Client: The target is a PaaI family thioesterase from Myxococcota. What is its site like?

Consultant: It combines an N-terminal strand with a largely hydrophobic helical surface and neighboring loops.

Client: Here is the target sequence: MWIEDMQPKMSLFRLPYSAKLVGNPDTGVLHGGAITALLDGASGAAVFASLEEFVPIATLDLRIDYLRPAEPNRDVLARAHCYKMARNVAFTRAVAYHDDESNPIAHSVGTFMISTKTGSIK

And here is the 71-residue minibinder, our first reference: GLREAVEEFVEYVAARDREEGERLRPALERALEDLEQVAPGVYRLRVPLAARGSLYFQAAAFVFQLAKQLN

Folding the sequences together gives this model.
């Protein structure tokens, strides 16, 4: 997958269509796990874009509503937004789509742990 | 440029924690190799799906942001 944009609190990722990611060989529809991975990656990047430090983050929870199958032979975009930042936790929303965010493939909401003490363990 | 800025960051980290600087260097250098400029001021960076939650993913995000800041 590709990082195509990062702005404060926001990321844009692209998942190129690949036969290796197909879940249903009869239809060419991508495996749901590929859409999950895309949304998780974009959401984590949006959190990282909100930080002033190079610190570890980890997914605590990612809830996905799959609305329709991704079209075969089309790339999938994911736009993620970090809409709330607490000291150790960040909250995200993301959407997966082909060319129109108002016609989404999937939505996600996520929670991420942020390490606040880089290099503090001795 | 971008390569110089990445090297300066690695050296900054290494001055405080040599092991951390050595840990970050290969991930940041790999991220530089995976960065593409597709037009003036427009970038994309290739990240494997299996890299989620890894040091490489953090390095990729950092390199991408740094590239945008410098251009």
């Amino acid at each position: 997958m590709w990082i195509e944009d990062m702005q404060p609190k926001m990321s844009l990722f692209r998942l190129p269509y690949s036969a290796k990611l197909v879940g249903n060989p009869d239809t060419g529809v991508l495996h749901g796990g590929a859409i999950t991975a895309l949304l998780d990656g974009a959401s984590g990047a949006a959190v990282f874009a909100s930080l002033e430090e190079f610190v570890p983050i980890a997914t605590l929870d990612l809830r996905i509503d799959y609305l329709r199958p991704a079209e075969p032979n089309r790339d999938v975009l994911a736009r993620a937004h970090c809409y709330k930042m607490a000291r150790n936790v960040a909250f995200t929303r993301a959407v997966a789509y082909h060319d129109d965010e108002s016609n989404p493939i999937a939505h996600s909401v996520g929670t991420f742990m942020i390490s606040t003490k880089t290099g503090s363990i001795k | 440029g971008l390569r110089e800025a990445v090297e300066e960051f690695v050296e900054y980290v290494a001055a405080r924690d040599r092991e951390e600087g050595e840990r970050l260097r290969p991930a940041l250098e790999r991220a530089l190799e995976d960065l593409e400029q597709v037009a003036p001021g427009v970038y994309r960076l290739r990240v494997p799906l299996a890299a989620r939650g890894s040091l490489y993913f953090q390095a990729a995000a950092f390199v991408f942001q740094l590239a945008k800041q410098l251009n």

Consultant: All structures and binding effects here are computed, and none has been checked by experiment.

Client: What happens with binder arginine 44 to leucine plus proline 48 to tyrosine?

Consultant: Arg44, on the second strand, lies against target Trp2, while loop residue Pro48 grazes target Met1. Predicted binding is sharply reduced. The mutant has no reliable placement on the target, and neither mutation can be blamed separately.

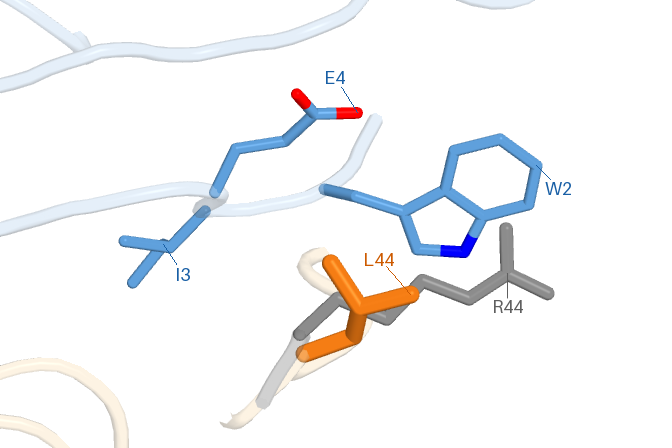
Arginine 44 to leucine near target Trp2, Ile3 and Glu4, with the old side chain gray, the new orange and target residues blue. The close-ups each come from a single predicted structure, whose polar contacts are dashed; the description keeps to bonds found in a majority of the models.

Client: And arginine 46 to isoleucine?

Consultant: Arg46, on the same strand, also meets target Trp2. Predicted affinity is far lower, with no dependable bound arrangement. A short, branched side chain may cover the indole ring poorly.

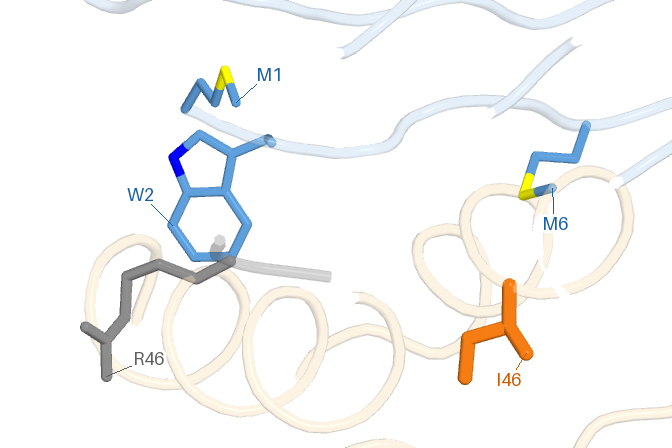
Arginine 46 to isoleucine, overlaid on the reference pose, with target Met1, Trp2 and Met6.

Client: What about phenylalanine 62 to lysine?

Consultant: Phe62, in the third helix, touches target Phe48 and Phe54. The mutation is predicted to improve binding and enters the reference. Lys62 keeps both contacts, although binder Phe57 loses target Gly44. Lysine's long hydrocarbon stem probably covers the rings while its charge stays in water.

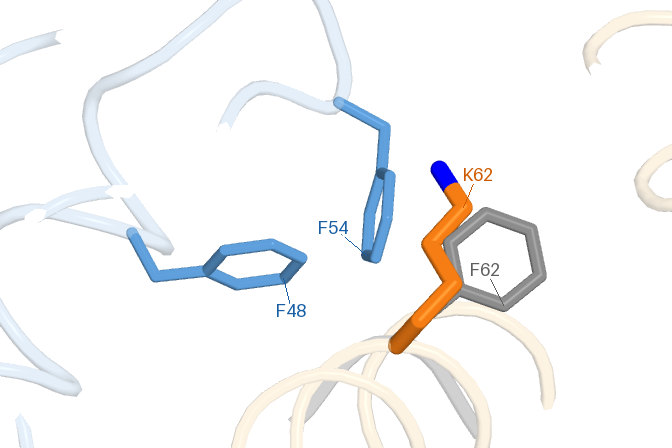
Phenylalanine 62 to lysine beside target Phe48 and Phe54.

Client: Glutamine 58 to tyrosine?

Consultant: Gln58, in that helix too, rests against target Phe54. This mutant is far inferior by the score. Tyr58 reaches target Phe48, Glu53 and Phe54 and hydrogen-bonds to the backbone of Glu52 and Phe54. But the binder shifts, pulling its Phe9 and Leu24 off target Phe54 and its Leu49 off target Ala37, which may outweigh the gains.

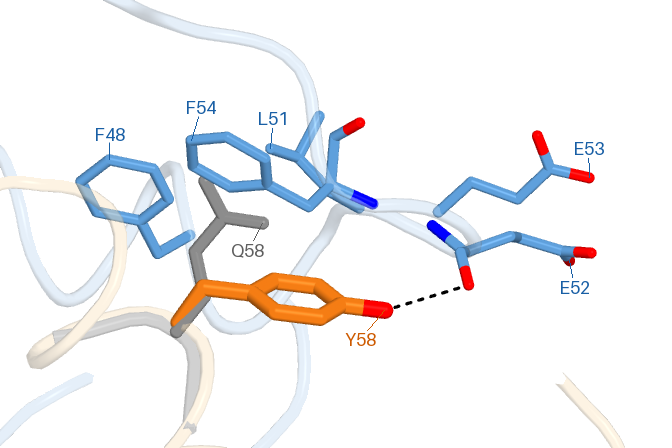
Glutamine 58 to tyrosine, with the old binder overlaid on the new pose, near target Phe48, Glu52, Glu53 and Phe54.

Client: How does phenylalanine 64 to arginine fare?

Consultant: Phe64, in the third helix, spans target Ile3, Glu4, Asp5 and Met6. The change is predicted to impair binding severely, leaving the pose uncertain. Despite the nearby acids, this stretch seems to need a flat, nonpolar cover.

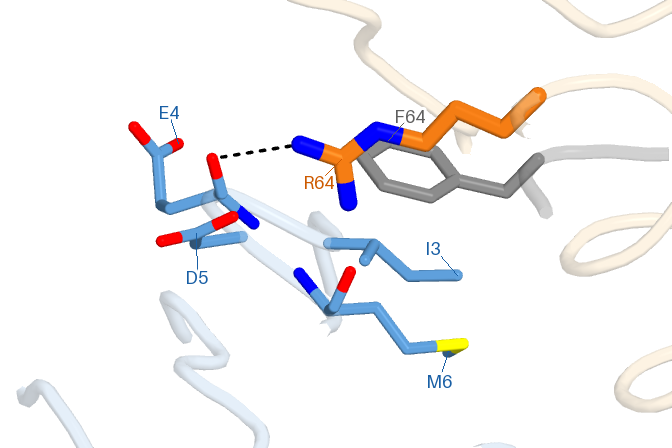
Phenylalanine 64 to arginine alongside target Ile3, Glu4, Asp5 and Met6.

Client: And arginine 52 to valine?

Consultant: Loop residue Arg52 contacts target Ala37 and forms a salt bridge with target Asp40. Predicted affinity is higher, so this becomes the reference. Val52 sits against target Asp40 and Gly41. A compact group may fit this helical surface better, sparing the cost of stripping water from arginine.

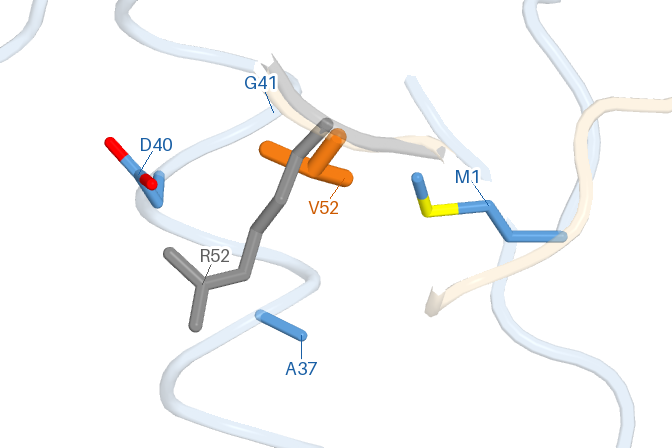
Arginine 52 to valine among target Met1, Ala37, Asp40 and Gly41.

Client: What does lysine 62 to asparagine do?

Consultant: Lys62 lies across target Phe48 and Phe54. Predicted binding is greatly reduced. Asn62 only brushes Phe54, and contacts rearrange around binder Leu49 and Val52. Asparagine is presumably too short and polar to cover rings that both phenylalanine and lysine reach.

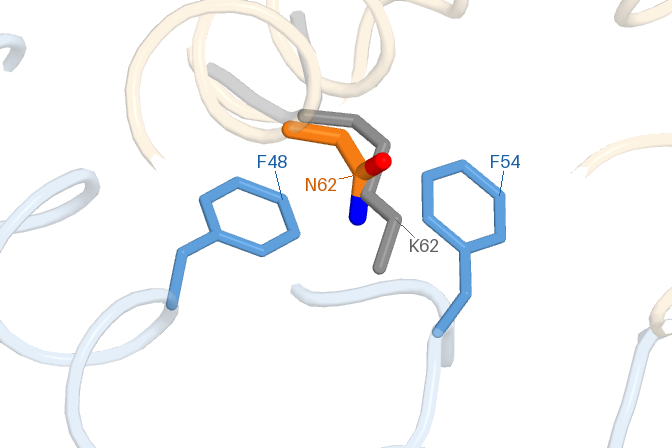
Lysine 62 to asparagine with target Phe48 and Phe54.

Client: Suppose we combine valine 42 to arginine with glutamine 58 to tyrosine?

Consultant: Val42, on the second strand, has no lasting target contact, and Gln58 touches target Phe54. The pair is superior by the score, and both join the reference. Arg42 makes no stable contact either, while Tyr58 nestles among target Gly44, Phe48, Phe54 and Ile57, plausibly filling a hydrophobic hollow. Unlike the earlier tyrosine mutant, this one has Val52 and Arg42, so the credit cannot go to tyrosine alone.

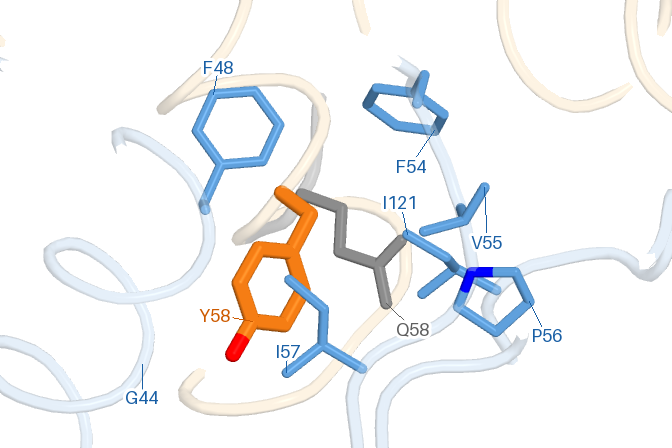
Glutamine 58 to tyrosine among target Gly44, Phe48, Phe54 and Ile57.

Client: What about phenylalanine 9 to tryptophan with lysine 68 to arginine?

Consultant: Phe9, in the first helix, meets target Phe54. Lys68, in the third, forms a salt bridge with target Asp5 and a hydrogen bond to the target's Met6 backbone. Predicted binding is essentially unchanged, so the reference stays. Trp9 keeps the ring contact and Arg68 the salt bridge, but the backbone bond goes, as does a hydrogen bond from binder Tyr12 to target Glu53. Preserving aromaticity and charge may be enough.

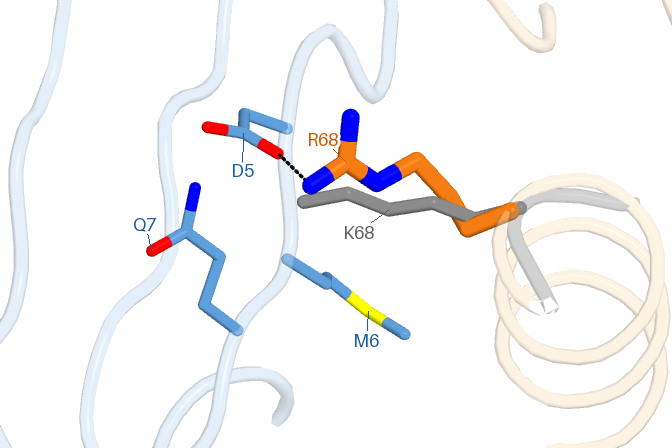
Lysine 68 to arginine near target Asp5, Met6 and Gln7.

Client: Arginine 46 to glutamine?

Consultant: Arg46 flanks target Trp2. Predicted affinity is about the same, and we keep arginine. Gln46 still touches the indole. Given the isoleucine result, a flexible, polar side chain seems to matter more than charge.

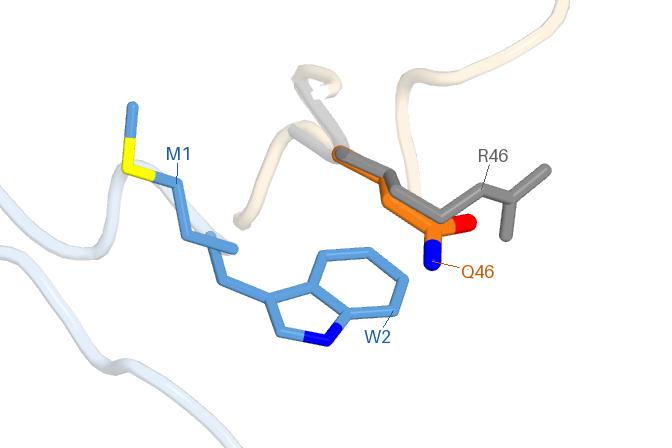
Arginine 46 to glutamine beside target Met1 and Trp2.

Client: And phenylalanine 9 to leucine?

Consultant: Phe9 leans on target Phe54. The mutation is predicted to impair binding. Leu9 hardly reaches that ring, suggesting that the position needs the span of phenylalanine or tryptophan.

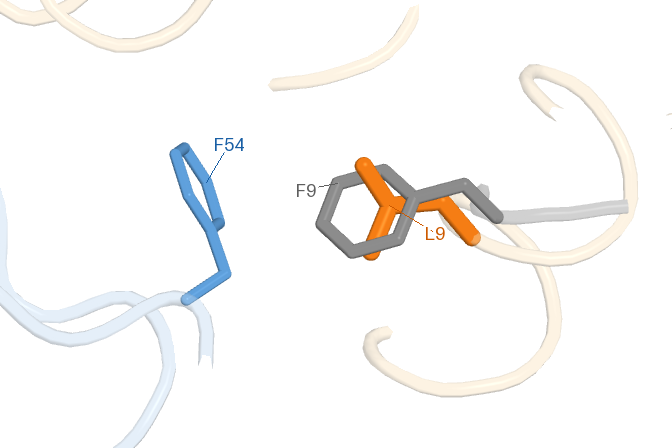
Phenylalanine 9 to leucine opposite target Phe54.

Client: How about glutamate 36 to arginine?

Consultant: Glu36, on the first strand, touches target Trp2. The mutant is comparable by the score and is not adopted. Arg36 keeps the contact, so the sign of the charge appears unimportant.

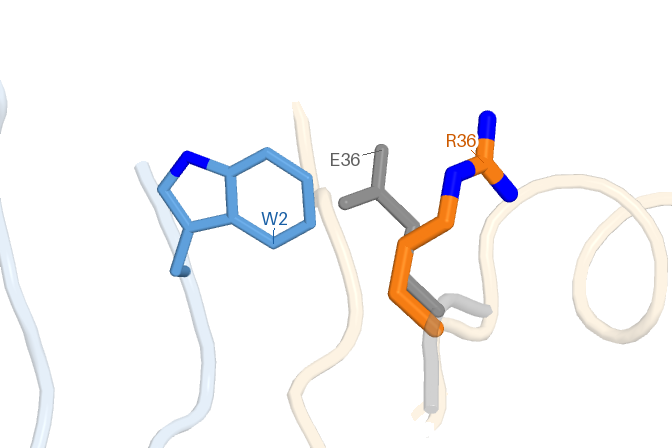
Glutamate 36 to arginine next to target Trp2.

Client: Leucine 45 to phenylalanine?

Consultant: Leu45, on the second strand, shares a backbone hydrogen bond with target Ile3. Predicted affinity is much lower. Phe45 retains that bond and adds side-chain contact with Ile3, while binder Leu55 gains target Phe54. These contacts don't explain the loss, though the ring might crowd the binder's core.

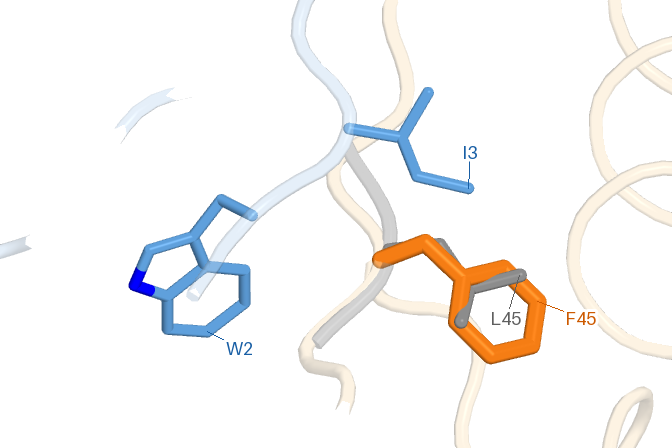
Leucine 45 to phenylalanine with target Trp2 and Ile3.

Client: What of leucine 49 to valine?

Consultant: Loop residue Leu49 sits among target Met1, Leu15, Leu21, Ala34 and Ala37. Predicted binding is heavily reduced. Val49 retains only a glancing contact with Met1, so the shorter side chain probably leaves this hydrophobic pocket unfilled.

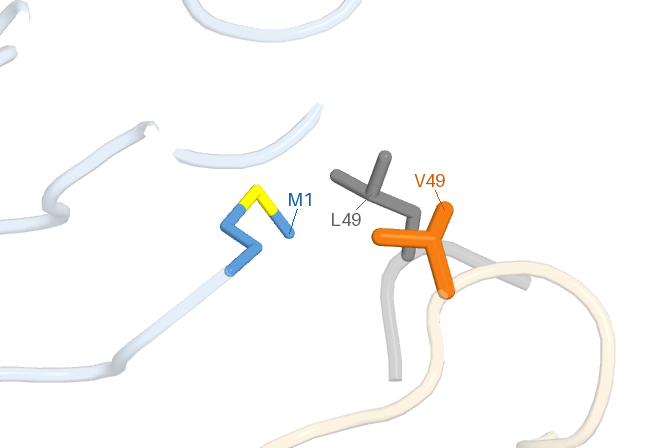
Leucine 49 to valine, with the old binder overlaid on the new pose, near target Met1.

Client: And arginine 23 to tyrosine?

Consultant: Arg23, in the second helix, skims target Ile121. Predicted binding is practically unchanged, and the reference stands. Tyr23 finds no consistent partner, as might be expected at the fringe of the interface.

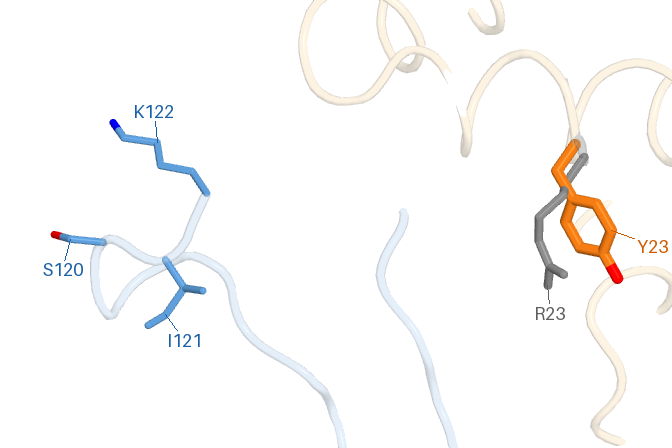
Arginine 23 to tyrosine near target Ser120, Ile121 and Lys122.

Client: What about aspartate 17 to serine with tyrosine 58 to arginine?

Consultant: Loop residue Asp17 has no regular target partner, whereas Tyr58 contacts target Gly44, Phe48, Phe54 and Ile57. The pair is inferior by the score. Ser17 also lacks a partner, Arg58 touches only target Phe54 and Pro56, and binder Tyr12 loses its bond to target Glu53. Removing the ring from the hollow is the likelier cause, although the mutations aren't separated.

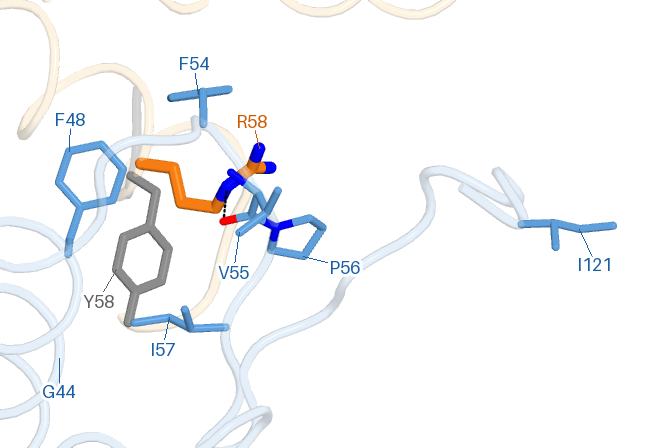
Tyrosine 58 to arginine near target Gly44, Phe48, Phe54, Pro56 and Ile57.

Client: Arginine 44 to valine together with arginine 46 to tyrosine?

Consultant: Both arginines border target Trp2. The combination is predicted to impair binding greatly, and no trustworthy pose emerges. Either could be responsible, but the result fits a preference for flexible, polar side chains here.

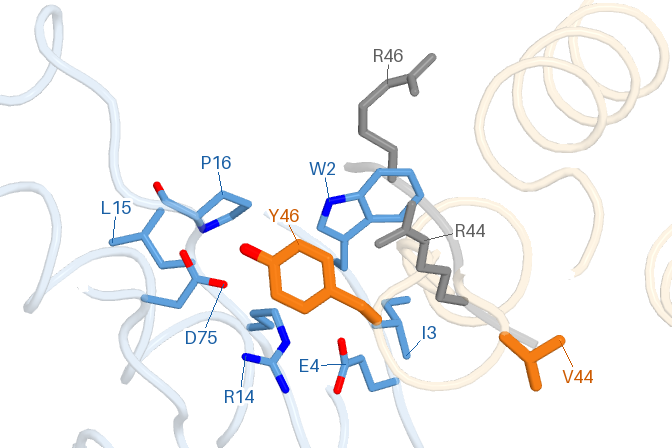
Arginine 44 to valine and arginine 46 to tyrosine, overlaid on the reference pose, around target Trp2, Ile3 and Glu4.

Client: And glutamate 36 to tryptophan?

Consultant: Glu36 adjoins target Trp2. Predicted affinity is similar, so glutamate stays. Trp36 touches the same residue, suggesting that this position tolerates bulk as well as either charge.

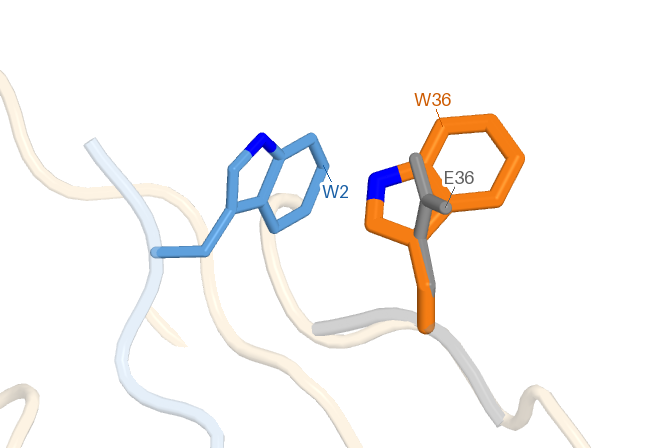
Glutamate 36 to tryptophan beside target Trp2.

Client: Which design is best overall?

Consultant: The reference carrying valine 42 to arginine, arginine 52 to valine, glutamine 58 to tyrosine and phenylalanine 62 to lysine. Its modeled interface is confident, and its predicted binding is greatly improved over the start.

Its sequence is: GLREAVEEFVEYVAARDREEGERLRPALERALEDLEQVAPGRYRLRVPLAAVGSLYFYAAAKVFQLAKQLN

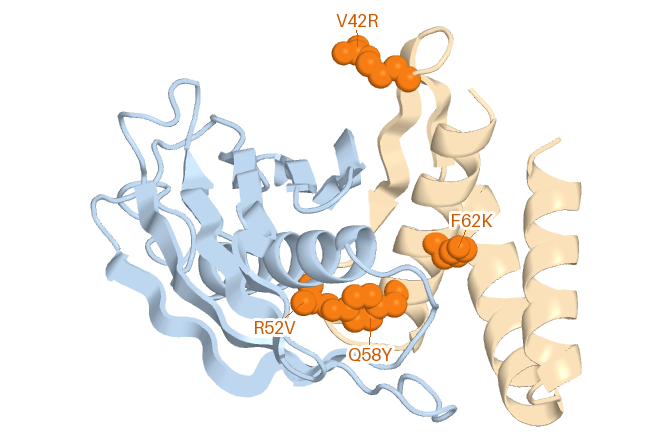
The final complex, with the target pale blue, the binder pale orange and side chains that differ from the start as orange spheres.

Client: So what does this target want from a binder?

Consultant: The predictions favor a strand that pairs with target Met1 and Ile3 through the backbone of binder Val47 and Leu45. Flexible, polar side chains at binder positions 44 and 46 suit target Trp2, although 44 is never varied alone. Binder Phe64 covers target Ile3 through Met6, with a positive charge at binder position 68 meeting target Asp5.

On the target's helical surface, they favor binder Leu49 filling its pocket and a compact valine at 52. Around target Phe48 and Phe54, the binder does best with an aromatic ring at 9, lysine's long stem at 62 and tyrosine at 58, the last only in the company of Val52 and Arg42.

Binder positions 23 and 36 look permissive. The predictions argue against shortening 9, 49 or 62, enlarging 45, or placing isoleucine at 46 or arginine at 64. They also warn against gaining contacts by displacing the rest of the interface.